# Tuning an antibody Fv against 7,8-dihydroneopterin aldolase

The target is 7,8-dihydroneopterin aldolase from Pseudomonadota: MKGVVTIKGLEPETVIGCYDWEREIKQRLVIDLAMTTDFSAAAKSDDLPDALDYAAISEHVIAFVEGTNFQLLEALSAAIATEIFQNWPVFQLRIDIDKPGAVKTASSVGVSLTVDRADVL

The starting binder is an antibody Fv: VH: QVQLVQSGAEVKKPGSSVKVSCKASGYSFDIQSISWVRQAPGQGLEWMGRIIAGFDFTNYAQKFQGRVTITADKSTSTAYMELSSLRSEDTAVYYCARPSNDINMPNVMAYWGQGTTVTVSS VL: QSVLTQPPSASGTPGQRVTISCSGSSSNIGRYGVNWYQQLPGTAPKLLIYDNNKRPRGVPDRFSGSKSGTSASLAISGLQSEDEADYYCAAMESIFGYAVFGGGIKLTVL

Structure prediction before any mutation:
Amino acid sequence: MKGVVTIKGLEPETVIGCYDWEREIKQRLVIDLAMTTDFSAAAKSDDLPDALDYAAISEHVIAFVEGTNFQLLEALSAAIATEIFQNWPVFQLRIDIDKPGAVKTASSVGVSLTVDRADVL
Amino acid sequence: QVQLVQSGAEVKKPGSSVKVSCKASGYSFDIQSISWVRQAPGQGLEWMGRIIAGFDFTNYAQKFQGRVTITADKSTSTAYMELSSLRSEDTAVYYCARPSNDINMPNVMAYWGQGTTVTVSS
Amino acid sequence: QSVLTQPPSASGTPGQRVTISCSGSSSNIGRYGVNWYQQLPGTAPKLLIYDNNKRPRGVPDRFSGSKSGTSASLAISGLQSEDEADYYCAAMESIFGYAVFGGGIKLTVL
Repeated sequence: MKGVVTIKGLEPETVIGCYDWEREIKQRLVIDLAMTTDFSAAAKSDDLPDALDYAAISEHVIAFVEGTNFQLLEALSAAIATEIFQNWPVFQLRIDIDKPGAVKTASSVGVSLTVDRADVL
Repeated sequence: QVQLVQSGAEVKKPGSSVKVSCKASGYSFDIQSISWVRQAPGQGLEWMGRIIAGFDFTNYAQKFQGRVTITADKSTSTAYMELSSLRSEDTAVYYCARPSNDINMPNVMAYWGQGTTVTVSS
Repeated sequence: QSVLTQPPSASGTPGQRVTISCSGSSSNIGRYGVNWYQQLPGTAPKLLIYDNNKRPRGVPDRFSGSKSGTSASLAISGLQSEDEADYYCAAMESIFGYAVFGGGIKLTVL
């Protein structure tokens, strides 16, 4: 029984972007995760240890992103995917990263990555 | 079968540097994550740091921050750990280790190199 | 100075059950669980237990693990002479880098 665990609206602050001024400041990102995992054990047992630990994942992803300094959102999204696949039993991952206010004429710009574990690991 | 093969033993003088290699084989040749762990004679295991090779992203234990540099060369599937300003206390066996790709075994050091003995003496 | 605390040694006789402890915090064992490594003399560490209580292929079922809050235990039943080794707990750590080890416990089989 496969299902999707979602985390929406993670708001780390990190160095991101190519411009000289971007290398000197931290910018707020908005990150959504959709993680395909096996629900069978948790659905049968109703026990917290059998579920994907979205609280631990949220805390780890924020700390990880805040420790990076990538130029491109595409690179950051791929690094997040690698980190999640290595540390949690996730089959497929959708990552949306928004960079609010980065383009004056847009409310937000961002990237979306959908990737299978087998294509990364 | 996953193998991590490390470079040979080294004898170094205080104040010098050592660079240990760890070559991966038996899988897709990409090093996604590799950790370095050391063990002084008669002492416990001590995590030094890691690299996510595809992104040149590193974490270092605070004790080694400023003295350790971990790098990787994806084209040769080889990771490197360099420790500078060596002291007699750095005499140890240095191991590389990596996680399993098994979805059911996340967050482990599943495969270990054979270890590299580094001796720091005058 | 280990982030995870283990007693320095333990002993038992063949056939006994021995329990080895590990104490951590909410930032490591409590959040991420615990792994156990066995190190036979003169060899590299070997993964013994992962995700608190799971055994890799090839590890005998007389090795078992458990976690309670921020503490963990490794139990060895039917103790054998080849179990004489050092045992390390390990966990992911959000505060002090990526991973931490206990100080290790030397198990002697009498």

The site is mostly helical. It mixes the target's aromatic F64, F70 and W88 with acidic E59 and E83 and polar Q86 and N87. Binder residues are labelled VH or VL, and numbering is sequential along each chain. All structures and binding outcomes here are computed predictions, not measurements.

## CDR-H1 and the loops around target Q86 and N87

The first variant is VH Q32R, at a glutamine that grazes target T82, Q86 and V120. Against the start, predicted binding is far worse. No reliable pose emerges, perhaps because the longer, charged arginine does not fit here.

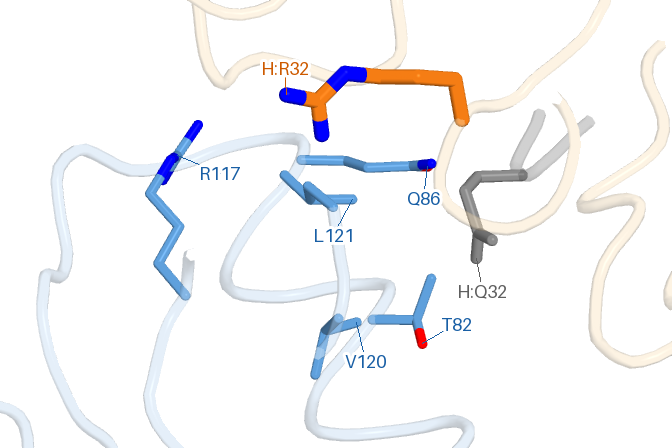
VH Q32R overlaid on the earlier pose near target T82, Q86 and V120, with the old side chain gray, the new one orange and target residues blue. Here and below, any dashes link polar atoms that lie close in one sampled model; only those that persist from model to model count as bonds in the text.

VL R31H and VL M92W come together. The arginine lies against target A56 and forms a salt bridge with E59, while the methionine meets target H60 and N87. Calculations indicate that the pair strongly disfavors complex formation, leaving the pose uncertain. Lost charge or added bulk could be responsible.

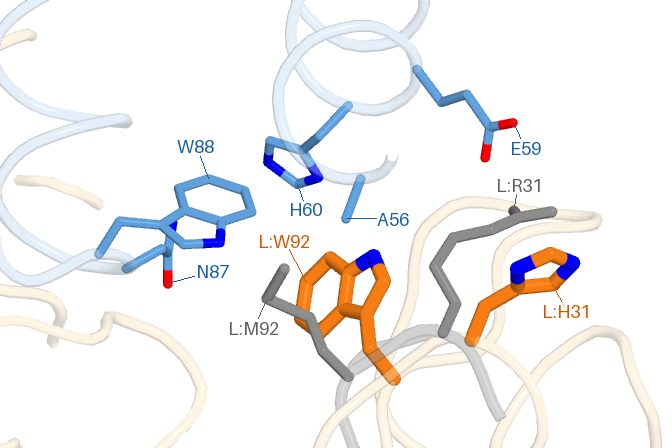
VL R31H and VL M92W overlaid on the earlier pose near target A56, E59, H60 and N87.

VH S33V replaces a serine that brushes target Q86. In this binder, the mutation is predicted to reduce binding sharply. There is no dependable structure to inspect, but a branched, nonpolar side chain may suit this polar neighbor poorly.

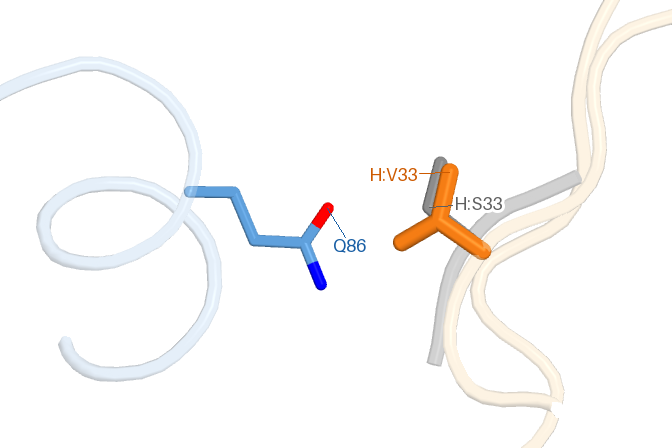
VH S33V beside target Q86.

Next, VH N107D is paired with VL Y98L. The asparagine shares a backbone-to-backbone hydrogen bond with target Q86, and the tyrosine has no consistent target contact. With both mutations, the binder is expected to grip far worse. The complex cannot be placed reliably, and the two effects cannot be separated. The start remains the best design so far.

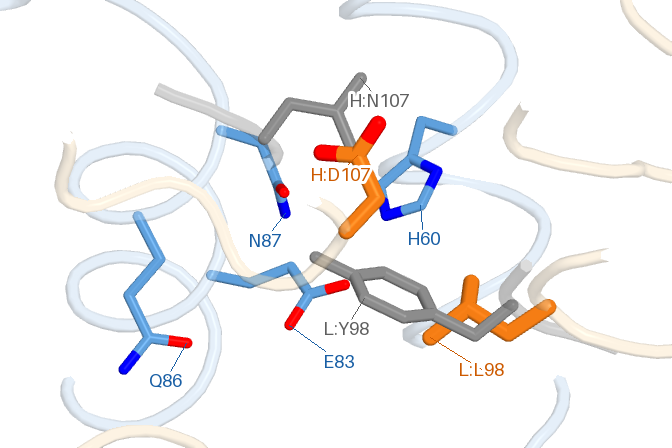
VH N107D and VL Y98L overlaid on the earlier pose near target H60, E83, Q86 and N87.

## CDR-H2 and CDR-H3

VH F57V shrinks a side chain resting on target F64 and T68. The resulting binder is predicted to outperform the start, so the mutation is kept. Valine retains both contacts and adds target F70, suggesting that a compact side chain nests better among these aromatic rings.

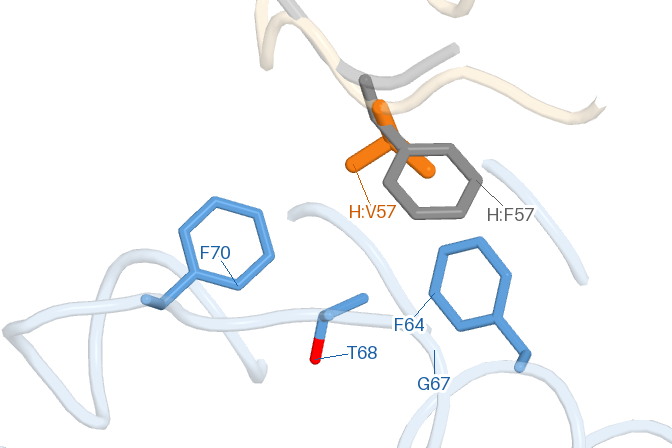
VH F57V among target F64, T68 and F70.

VH D102S changes an aspartate in marginal contact with target R117. Against the best design so far, the computed result is far worse, with no trustworthy pose. So faint a contact explains little, though the aspartate might support the loop's shape or attract the arginine from a distance.

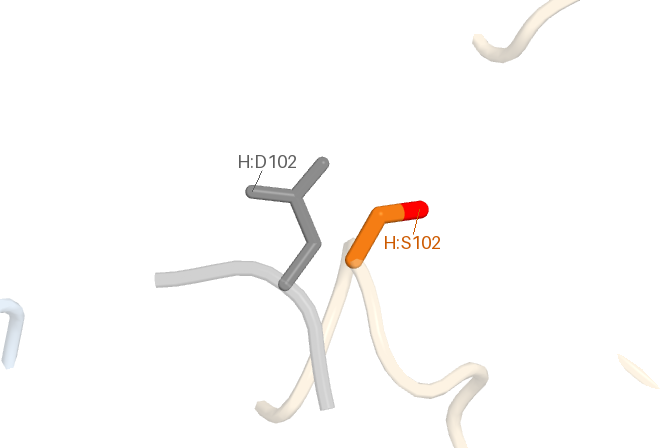
VH D102S overlaid on the earlier pose, with no target residue close enough to draw.

VH N101W replaces an asparagine lying against target L121. Calculations indicate that it heavily disfavors the complex. They settle on no convincing arrangement, possibly because the indole ring is too large for the space.

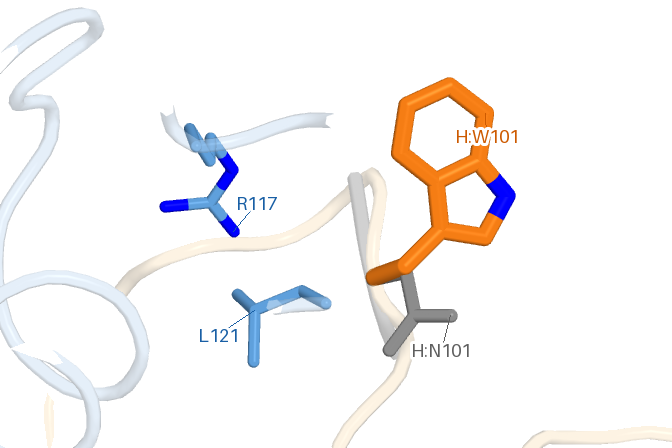
VH N101W near target R117 and L121.

VH P99N alters a proline that skims target Q86. In this binder, it leaves predicted binding about the same and is not kept. Asparagine also only skims that glutamine, so it apparently adds little.

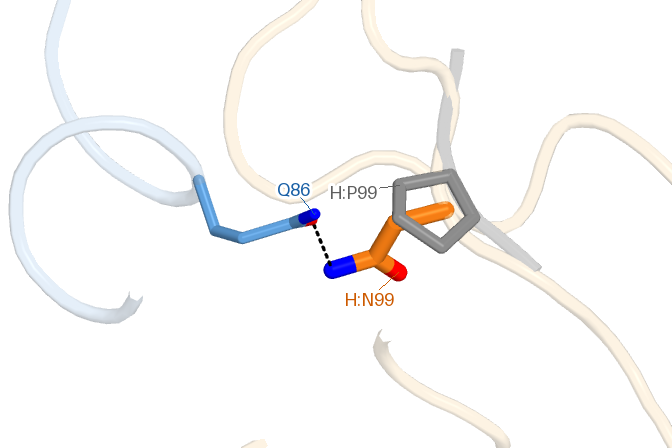
VH P99N beside target Q86.

## The VL loops along the target's E59 helix

VL R31Y replaces the arginine that touches target A56 and pairs with E59. With tyrosine, the modelled grip is weaker, so arginine stays. The ring contacts target A55 and A56, but the salt bridge disappears, and VH I52 loses target F64. Positive charge seems to matter more here than extra packing.

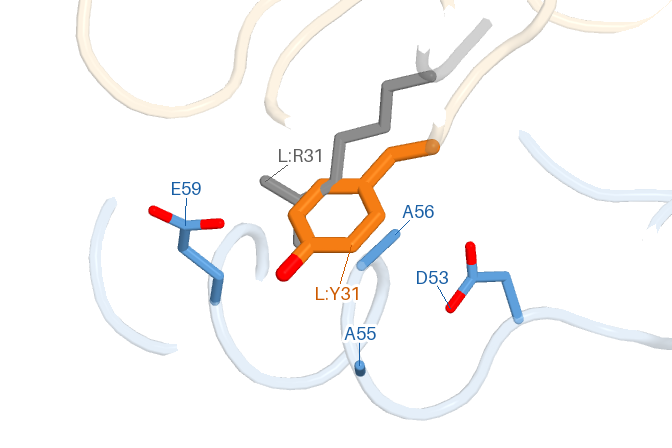
VL R31Y near target D53, A55, A56 and E59.

VL I95P changes an isoleucine with no lasting hold on the target. The binder carrying it is predicted to beat the best design so far and takes its place. Proline sits against target A63, and its ring may also stiffen CDR-L3 in a useful shape.

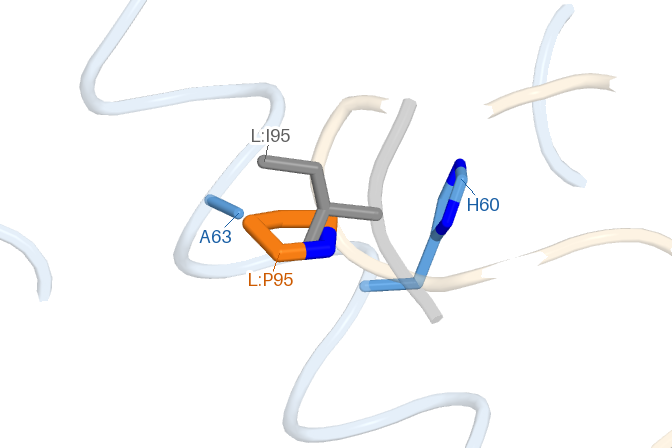
VL I95P near target H60 and A63.

## The isoleucines of CDR-H2 and CDR-H3

VH I52P swaps out a side chain that leans on target F64. Compared with the best design so far, predicted binding is worse. Proline gives up that contact and only brushes target E83. It probably lacks the reach, and may also strain the backbone.

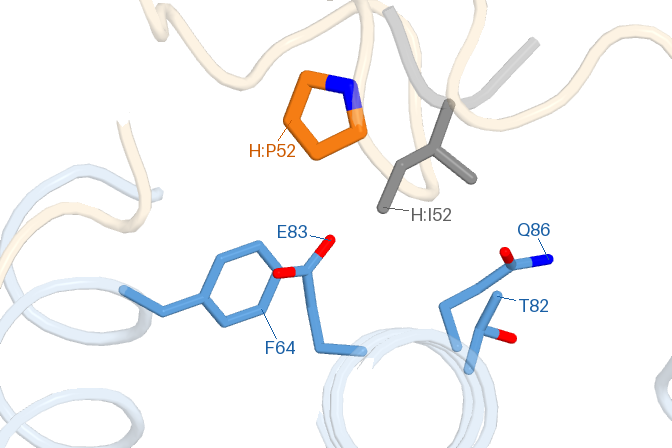
VH I52P near target F64, T82, E83 and Q86.

VH I103M changes the isoleucine nestled among target P89, V90, F91 and R117. Calculations indicate that it greatly disfavors binding, and they yield no reliable pose. Since methionine is also hydrophobic, the branched shape likely matters. Both isoleucines stay.

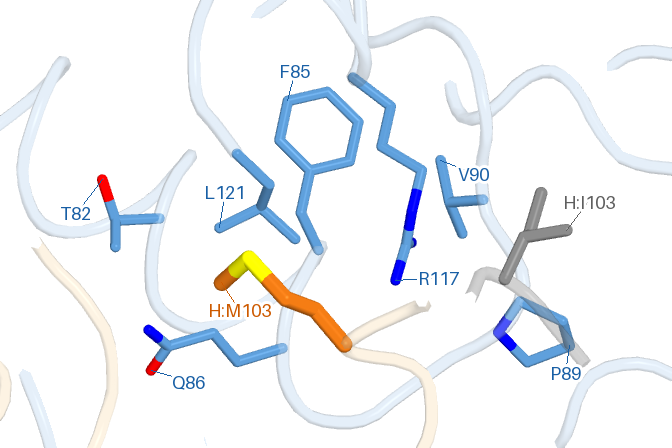
VH I103M overlaid on the earlier pose near target P89, V90 and R117.

## CDR-L3 beside target A63

VL F96L replaces a phenylalanine that only just reaches target A63. In this binder, the mutation boosts predicted binding and is carried forward. Leucine contacts target A63 and F64. Meanwhile, VL Y98 gains a hydrogen bond to target H60 and contact with E83, while VH I31 loses target V120. The smaller side chain may let CDR-L3 settle closer.

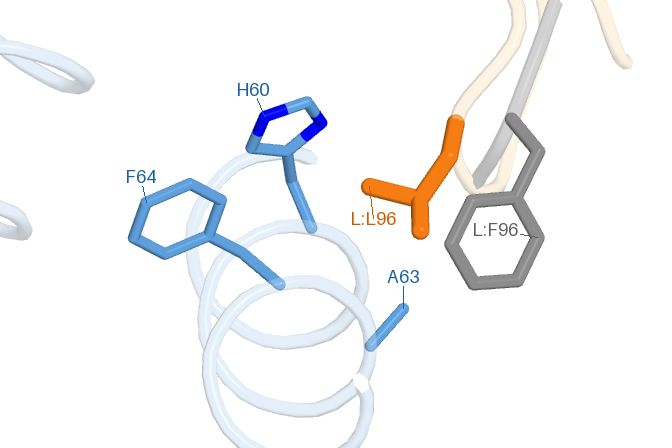
VL F96L near target H60, A63 and F64.

## The VH loops along the target's Q86 helix

VH F55R arrives with VH P99L. The phenylalanine covers target F70, A78 and A79, while the proline now makes no stable target contact. With both mutations, the binder is expected to grip better, and both are kept.

Arginine rests on target A78 and hydrogen bonds to T82, and leucine meets target Q86. Elsewhere, VH I52 shifts from target F64 to T82, VL R31 adds a salt bridge to target D53, and VL P95 reaches target E59. VH V57 loses target T68, and VL M92 loses target H60. The Fv appears to reseat itself, and neither mutation can take sole credit.

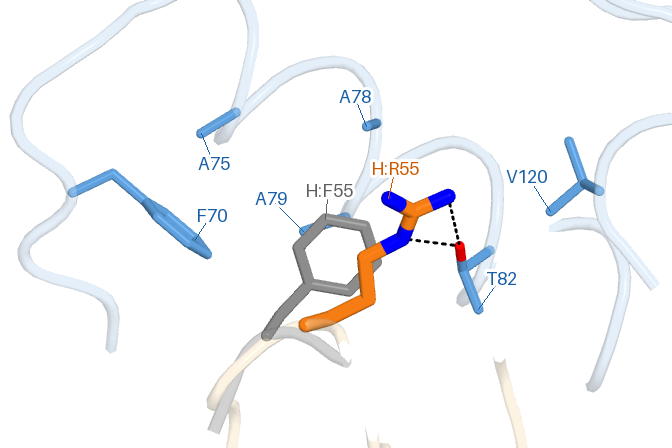
VH F55R near target F70, A78, A79 and T82.

VH L99R replaces the leucine resting against target Q86. This variant is predicted to fall far short of the best design so far. Arginine keeps that contact and hydrogen bonds to the glutamine's backbone, but VH N101 loses its backbone hydrogen bond to target R117 and its contact with L121. Accommodating the long, charged side chain may displace CDR-H3.

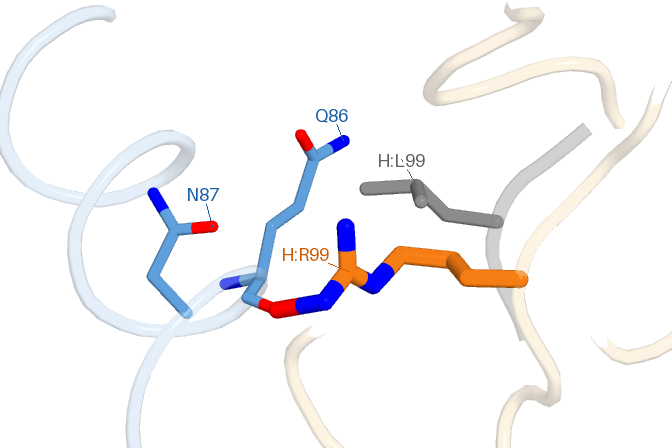
VH L99R near target Q86 and N87.

## The whole interface

The best design overall carries VH F55R, F57V and P99L with VL I95P and F96L. Its interface is confidently modelled, and its predicted binding is far better than the start's.

Its sequence is: VH: QVQLVQSGAEVKKPGSSVKVSCKASGYSFDIQSISWVRQAPGQGLEWMGRIIAGRDVTNYAQKFQGRVTITADKSTSTAYMELSSLRSEDTAVYYCARLSNDINMPNVMAYWGQGTTVTVSS VL: QSVLTQPPSASGTPGQRVTISCSGSSSNIGRYGVNWYQQLPGTAPKLLIYDNNKRPRGVPDRFSGSKSGTSASLAISGLQSEDEADYYCAAMESPLGYAVFGGGIKLTVL

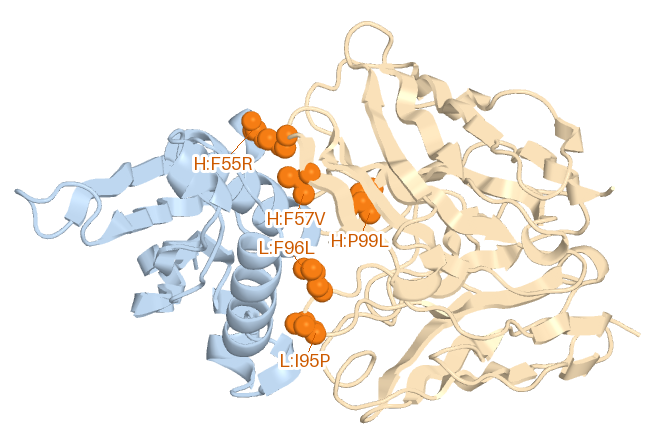
The final complex, with the target pale blue, the binder pale orange and side chains that differ from the start as orange spheres.

## What this target wants

The predictions favor modestly sized nonpolar side chains around target A63, F64 and F70: valine at VH 57, proline at VL 95 and leucine at VL 96. They prefer isoleucine to proline at VH 52, and to methionine at VH 103.

The favored model meets acidic residues with arginine: VL R31 faces target D53 and E59, and VH R50, never varied, faces target E83. VH R55 and VH L99, which engage target T82 and Q86 respectively, are supported as a pair. CDR-H3 adds backbone hydrogen bonds through VH N101 and VH N107.

The predictions argue against arginine at VH 32 or 99, valine at VH 33, tryptophan at VH 101 and serine at VH 102. Even lightly contacting positions can be sensitive, and a new hydrogen bond may not be worth disturbing the rest of its loop.